Side-chain changes in a nanobody against a DUF3343 protein

The target is a DUF3343 domain-containing protein from Aminiphilus, possibly just one domain of it: MPLTSVPWVYALFVTASDGMRLAAELKRRGTACTLCPTPRHLAKSCGLALRFAPEDEAAVRAAASSVAVEARYVREASEERGLAP

The starting binder is a nanobody, numbered sequentially along its chain: QVQLVETGGGLVQPGGSLRLSCTASGFTVRGDIMTWYRQAPGKQRELVAVILGERNFTNYTDSVRGRFTISRDNTKNMVYLQMNSLKPEDTAVYYCNVFLGDSWGQGTQVTVSS

The two are predicted to dock like this:
Amino acid sequence: MPLTSVPWVYALFVTASDGMRLAAELKRRGTACTLCPTPRHLAKSCGLALRFAPEDEAAVRAAASSVAVEARYVREASEERGLAP
Amino acid sequence: QVQLVETGGGLVQPGGSLRLSCTASGFTVRGDIMTWYRQAPGKQRELVAVILGERNFTNYTDSVRGRFTISRDNTKNMVYLQMNSLKPEDTAVYYCNVFLGDSWGQGTQVTVSS
């Protein structure tokens, strides 16, 4: 129900190598993303996460498939980007 | 021009230690994502360690976790890789770079052998 936050989507990985590989592919494709520490409150992972805007999720998943990276995706309401009135 | 110079490699016995150094010029290592990679003969270059952010968050490939430590000294514009409990499979040329950087140094050879 609450869509008032500006969510980031985090891709979480089994290994740091997977995260780096996806980040490299996304950079090649020109897709905006940020490699960052996994936020502490998210589920256990390798500690390295990839943060991106929800509107880019399809592109991120396509890139992950193309480089055979398995990721778990979690939407996080970490900033305010509310529903349009 | 971005330049990376790796030093500190050598021949060491299994169980030994080495400390690699990376001198960066043409950019500052502070705040960047800095990486160590390695490449063994006939293998693709692989990630070893990463350090990022102002708080120096670190991460490692699983095969070196607990044995290697990446660090940096922003006043000297240097990045380090402390390698402990070395194994024969750690034998490779080691390279540092900014993440996704186009410029590579010559690397430094690490050989772990009896």

The target site has a helical side (Ala16, Met20, Ala23, Ala24, Lys27) and a strand side (Leu35, Pro37, Leu48), both largely nonpolar. The binder initially meets it through framework Leu47, CDR2 residues Val50, Leu52, Phe57 and Asn59, and CDR3 residues Phe99 and Leu100. All structures and binding outcomes here are predictions, with no measured affinities behind them. Every mutation is in the binder, and each mutant is built on the running best.

1. If p.Phe57Leu/p.Asn59Ser is introduced, the predicted verdict for binding is impairment. Binder Phe57 rests on target Pro37 and Leu48, while binder Asn59 touches target Ala16 and hydrogen-bonds to the backbone of Cys46. The mutant cannot be placed reliably, perhaps because it gives up both an aromatic face and the reach of an amide.

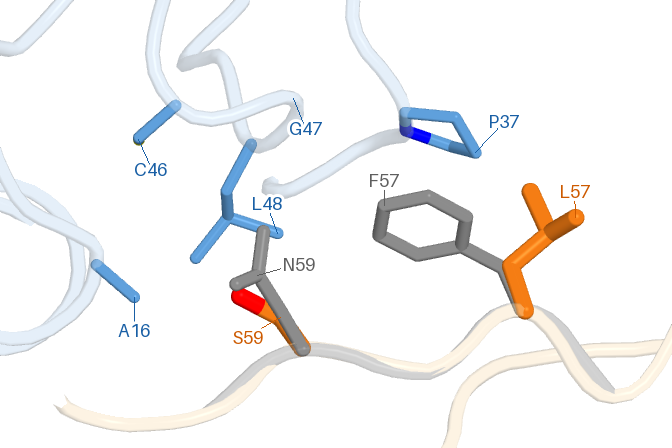
Binder p.Phe57Leu/p.Asn59Ser near target Ala16, Pro37, Cys46 and Leu48, with old side chains gray, new ones orange and target residues blue. Throughout, dashed lines are the polar contacts of just the one model drawn; only those that persist from model to model count as bonds in the text.

2. For p.Leu52Tyr/p.Asn59Asp, the predicted outcome is a binder looser than the running best. Binder Leu52 lies against target Leu35, where tyrosine would need more room. Aspartate keeps asparagine's shape but adds charge and cannot donate a hydrogen bond. With no trustworthy model of the complex, either could be responsible.

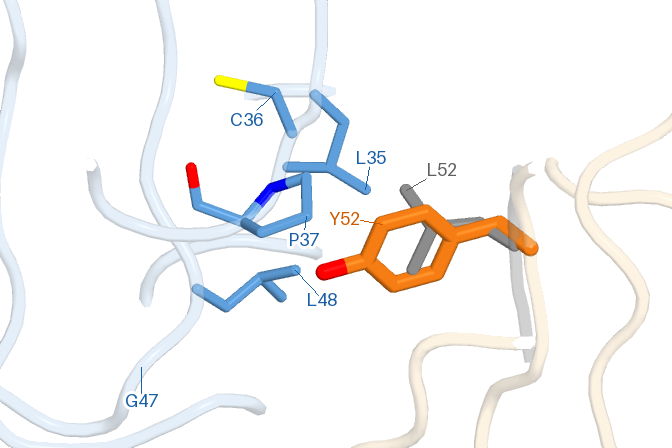
Binder p.Leu52Tyr near target Leu35, Cys36 and Pro37.

3. The binder carrying p.Leu52Val/p.Phe57Tyr is predicted to underperform the running best. Valine shortens the side chain that meets target Leu35, and tyrosine adds a hydroxyl to the ring beside target Pro37 and Leu48. Both changes are chemically modest, yet the mutant's position is uncertain and their effects cannot be separated.

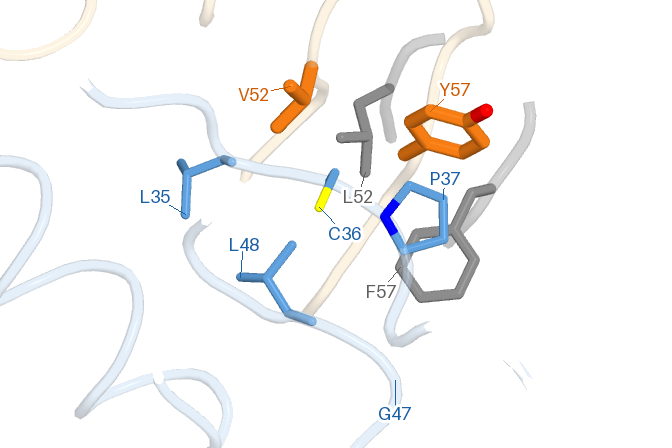
Binder p.Leu52Val/p.Phe57Tyr near target Leu35, Pro37 and Leu48.

4. It would seem that p.Thr35Tyr/p.Leu100Asp leaves predicted affinity lower. Binder Thr35, in CDR1, only grazes target Met20, and binder Leu100 sits against target Ala24 and Lys27. Aspartate could in principle pair with that lysine, but no dependable arrangement emerges to show it. The bulky tyrosine may also crowd the interface.

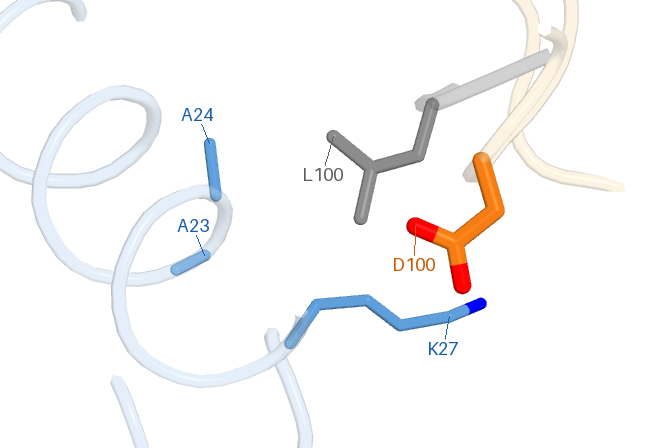
Binder p.Leu100Asp near target Ala23, Ala24 and Lys27.

5. Looking at p.Phe57Val/p.Asn59Phe, the computed binding verdict is unfavorable. Valine offers much less surface to target Pro37 and Leu48, and a phenylalanine side chain cannot hydrogen-bond to the target's Cys46 backbone. The binding mode is unresolved, so moving the ring along CDR2 appears to be no substitute for the original pair.

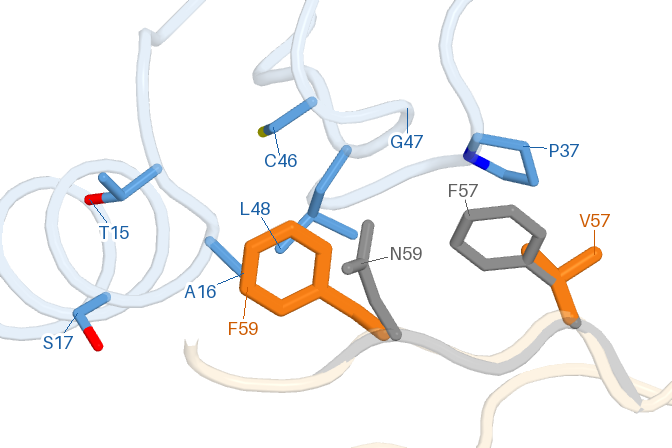
Binder p.Phe57Val/p.Asn59Phe near target Ala16, Pro37, Cys46 and Leu48.

6. If p.Leu52Val/p.Phe99Val is introduced, binding is expected to suffer. Binder Phe99 bridges the two sides of the site, touching target Met20, Ala23 and Leu35, and binder Leu52 shares the Leu35 contact. No firm placement is found for the mutant; two short valines plausibly leave this nonpolar patch poorly covered.

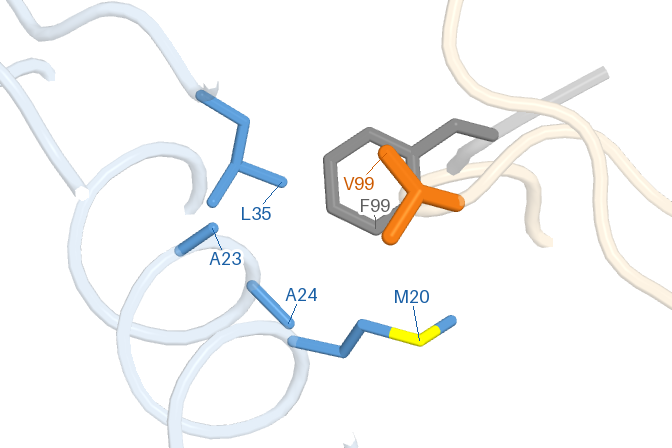
Binder p.Phe99Val near target Met20, Ala23, Ala24 and Leu35.

7. For p.Thr35Tyr/p.Phe99Val, the prediction is looser binding than the running best. Both original residues meet target Met20, Thr35 only faintly. Enlarging one neighbor while shrinking the other can preserve packing, but here the complex is poorly defined, with no sign that tyrosine replaces the lost ring.

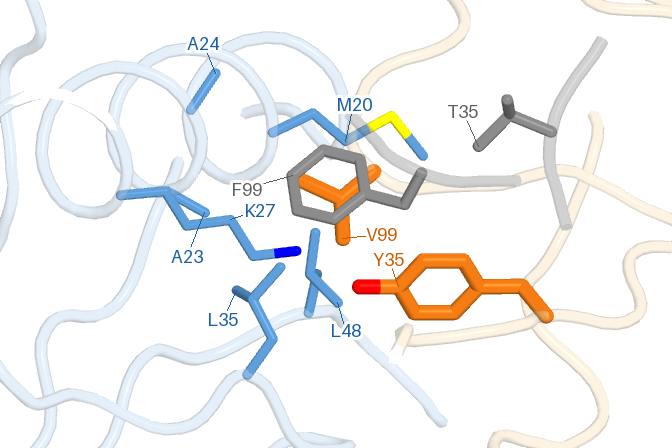
Binder p.Thr35Tyr/p.Phe99Val near target Met20, Ala23 and Leu35.

8. The binder carrying p.Asn59Arg/p.Leu100Val falls short of the running best in predicted binding. Arginine can donate hydrogen bonds, but may be too long to reproduce asparagine's link to target Cys46. Valine has less reach than leucine toward target Ala24 and Lys27. The model is too uncertain to show either new contact.

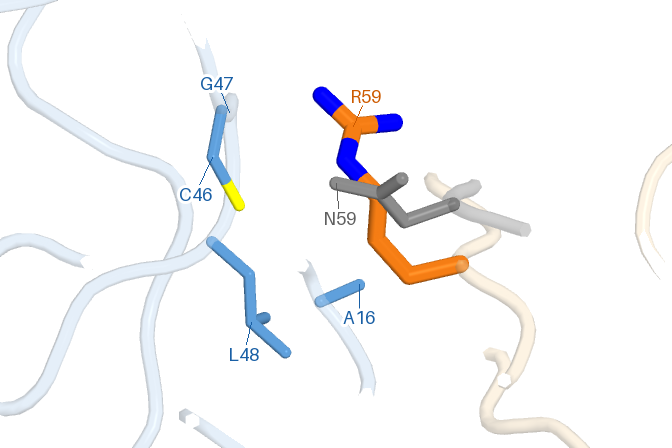
Binder p.Asn59Arg near target Ala16, Cys46 and Gly47.

9. It would seem that p.Phe99Leu/p.Leu100Tyr lowers computed affinity. The mutations remove the ring from target Met20, Ala23 and Leu35 and put one at the position facing Ala24 and Lys27. The mutant finds no convincing fit, suggesting that the location of aromatic bulk in CDR3 matters.

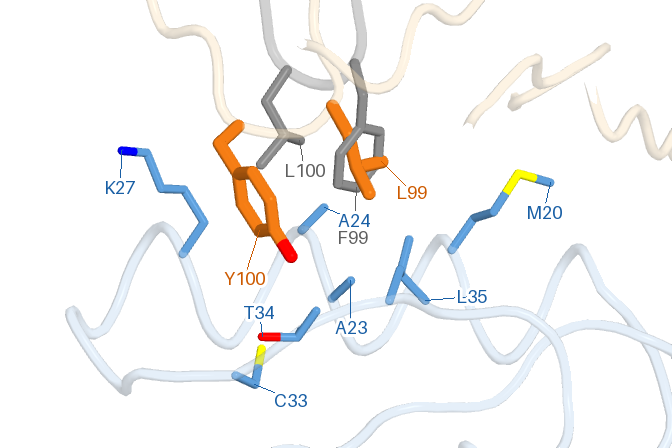
Binder p.Phe99Leu/p.Leu100Tyr near target Met20, Ala23, Lys27 and Leu35.

10. Looking at p.Leu52Asn/p.Phe57Leu, the predicted verdict is unfavorable. A polar amide replaces the hydrocarbon against target Leu35, and the ring against target Pro37 and Leu48 disappears. Both may weaken CDR2's hold on the strands, although the mutant's orientation remains undetermined.

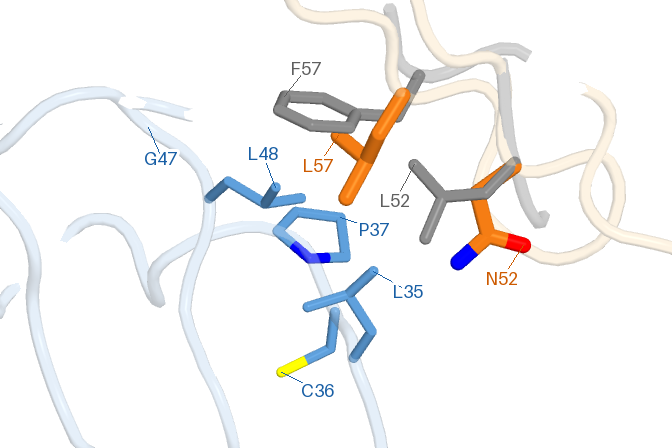
Binder p.Leu52Asn/p.Phe57Leu near target Leu35, Pro37 and Leu48.

11. If p.Arg55Phe/p.Gly101Ser is introduced, the predicted verdict is improvement. Binder Arg55, in CDR2, has no lasting contact, whereas Phe55 settles on target Cys36 and Pro37, and binder Leu52 now reaches target Leu48. Position 101, in CDR3, stays clear of the target with either residue. Added nonpolar packing is the likelier explanation, though neither mutation is tested alone. Both enter the running best.

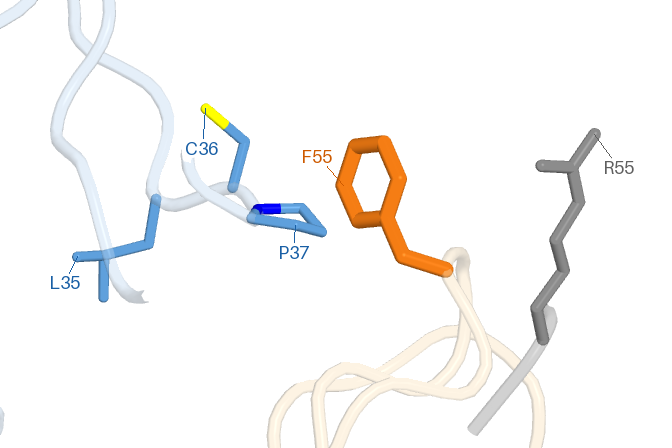
Binder p.Arg55Phe near target Leu35, Cys36 and Pro37.

12. For p.Phe57Tyr/p.Asp102Asn, the predicted outcome is a binder far looser than the new running best. Binder Phe57 covers target Pro37, Gly47 and Leu48, while binder Asp102, in CDR3, has no stable contact. The mutant cannot be positioned with confidence, and the contacts do not explain so large a loss from such small changes.

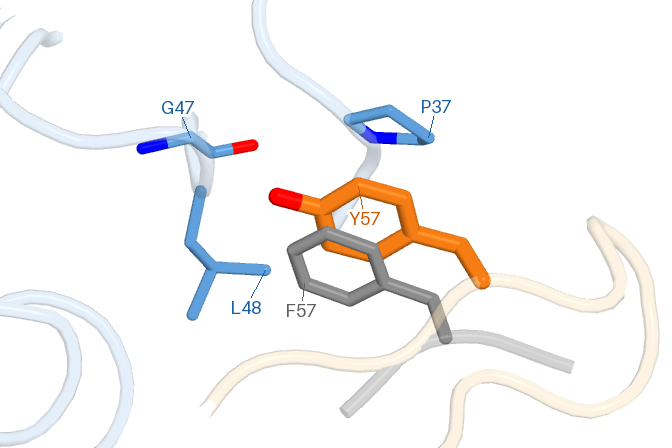
Binder p.Phe57Tyr near target Pro37, Gly47 and Leu48.

13. The binder carrying p.Ile33Val/p.Phe57Ile/p.Asn59Ser is predicted to underperform the running best by a wide margin. Three contacting side chains shrink together: CDR1 Ile33 on target Leu35, Phe57 on target Pro37, Gly47 and Leu48, and Asn59 at target Ala16 and Cys46. No reliable complex results, possibly because too much contact surface is removed.

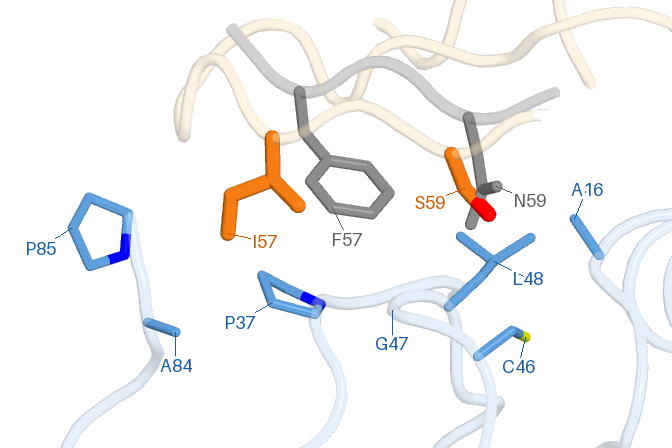
Binder p.Phe57Ile/p.Asn59Ser near target Ala16, Pro37, Cys46 and Leu48.

14. It would seem that p.Val50Met/p.Phe55Leu/p.Phe99Leu leaves expected affinity much lower. Methionine lengthens the residue against target Met20. Leucines replace the rings on target Cys36 and Pro37 and on target Met20, Ala23, Ala24 and Leu35. All remain nonpolar, yet the fit becomes uncertain, so shape probably matters as well as hydrophobicity.

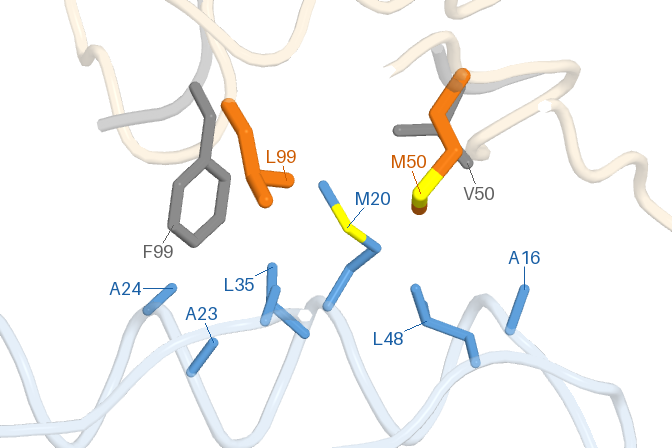
Binder p.Val50Met/p.Phe99Leu near target Met20, Ala23, Ala24 and Leu35.

15. Looking at p.Arg30Ser/p.Leu100Gln, the computed binding verdict is favorable. Position 30, in CDR1, makes no steady contact before or after. Gln100 gives up leucine's packing on target Ala24 and Lys27 and merely brushes the lysine, which binder Phe99 now leans on. These contacts do not clearly explain the gain, though losing arginine's charge could contribute. Both mutations are carried forward.

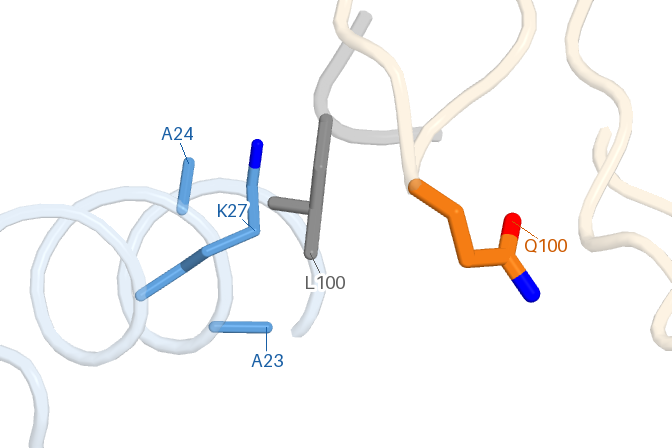
Binder p.Leu100Gln near target Ala23, Ala24 and Lys27.

16. If p.Asp32Leu/p.Phe57Tyr/p.Asp102Asn is introduced, binding is predicted to improve. Tyr57 keeps the ring on target Pro37 and trades packing on Gly47 and Leu48 for hydrogen bonds to their backbone. Position 32, in CDR1, remains out of contact, and Asn102 skims target Lys27 as Asp102 does.

The binder also shifts. Its framework Tyr37 and Thr61 gain target Lys27 and Met20 respectively, its Leu52 leaves target Leu35 and gains Pro37, and its Leu47 leaves target Ala16 and Ser17. Mutant 12 has the same changes at 57 and 102, so the opposite outcome presumably depends on Leu32, Ser30, Gln100 or some combination. All three new mutations join the running best.

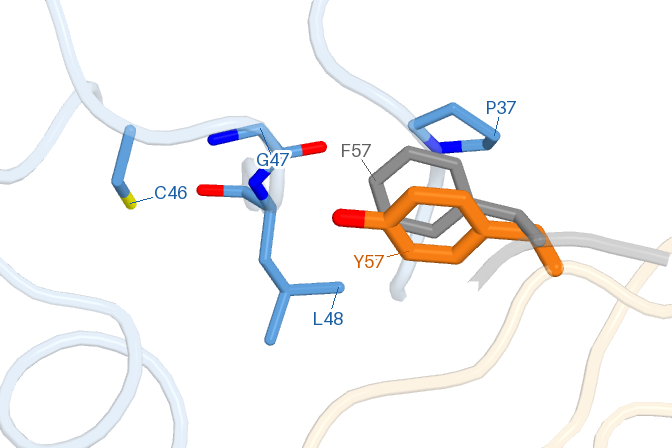
Binder p.Phe57Tyr near target Pro37, Gly47 and Leu48.

17. For p.Val29Ile/p.Val50Leu, the prediction is a binder looser than the running best. CDR1 position 29 stays away from the target. Binder Val50 now only brushes target Met20 and Leu35, whereas Leu50 presses on Met20 and Leu48. Binder Phe99 gains packing on target Lys27, but binder Gln100 loses a hydrogen bond to the target's Cys33 backbone. The extra bulk may disturb the fit elsewhere.

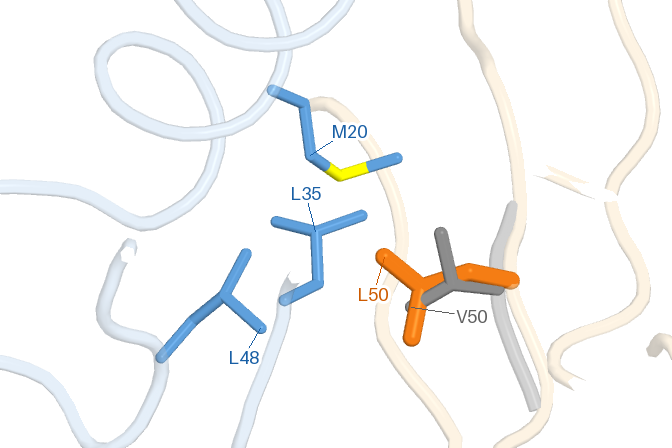
Binder p.Val50Leu near target Met20, Leu35 and Leu48.

18. The binder carrying p.Val50Leu/p.Gly53Glu is expected to underperform the running best. Leu50 again meets target Met20 and Leu48, while CDR2 position 53 makes no lasting contact either way. The binder shifts, with its Leu47 returning to target Ala16 and Ser17 and its Phe55 gaining target Cys36. The contacts its Tyr37, Leu52 and Thr61 acquire in mutant 16 are lost. Leucine is common to this mutant and the previous one, making it the natural suspect.

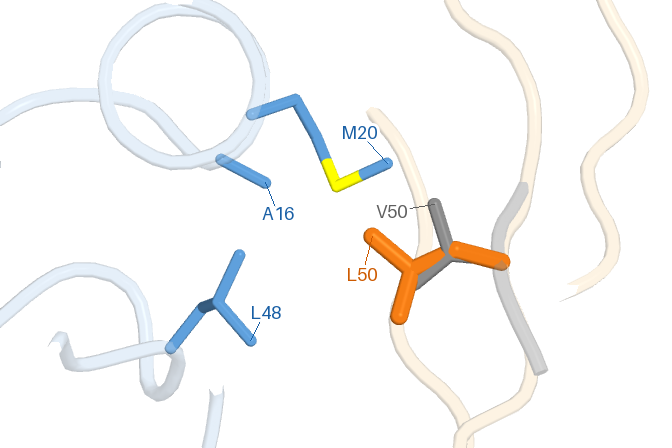
Binder p.Val50Leu near target Ala16, Met20 and Leu48.

The overall best is mutant 16, carrying p.Arg30Ser/p.Asp32Leu/p.Arg55Phe/p.Phe57Tyr/p.Leu100Gln/p.Gly101Ser/p.Asp102Asn. It is predicted to bind far better than the start, with moderate confidence in its interface. Its sequence is: QVQLVETGGGLVQPGGSLRLSCTASGFTVSGLIMTWYRQAPGKQRELVAVILGEFNYTNYTDSVRGRFTISRDNTKNMVYLQMNSLKPEDTAVYYCNVFQSNSWGQGTQVTVSS

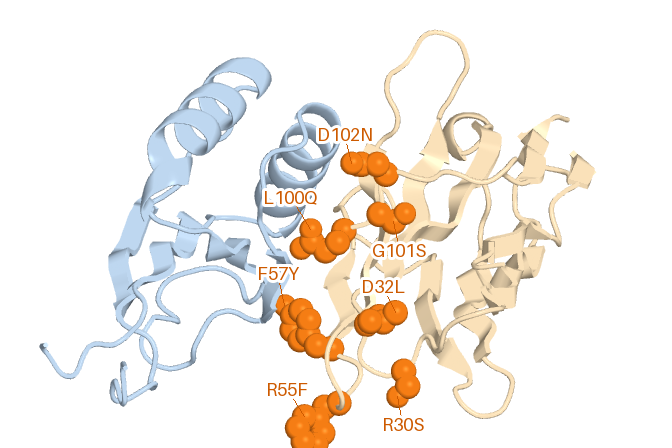
The whole final complex, with the target pale blue, the binder pale orange and side chains that differ from the start as orange spheres.

The predictions favor nonpolar cover for the target's strands: binder Ile33 on target Leu35, binder Leu52 on target Cys36 and Pro37, and binder Phe99 across target Ala23, Cys33, Thr34 and Leu35. Position 57 favors an aromatic ring on target Pro37, with tyrosine's backbone hydrogen bonds appearing only in the final setting. Phe55 accompanies a gain but is not a main contact of the final model.

On the helical side, binder Leu47 and Thr61 cover target Met20, and binder Asp62 hydrogen-bonds to target Ser17. Target Lys27 is a hub, flanked by binder Tyr37 and Trp104 and hydrogen-bonded by binder Asn97 and the backbone of residues 98, 99 and 101. Neutral, polar Gln100 suits the neighboring target Cys33 backbone.

The predictions argue against aliphatic residues at binder positions 57 and 99, larger ones at 50, tyrosine at 35, and replacing Leu52 or Asn59, although Asn59 is not among the final model's main contacts. Because mutations always come in groups, these preferences are inferences, and, as Tyr57 shows, they can depend on the rest of the binder.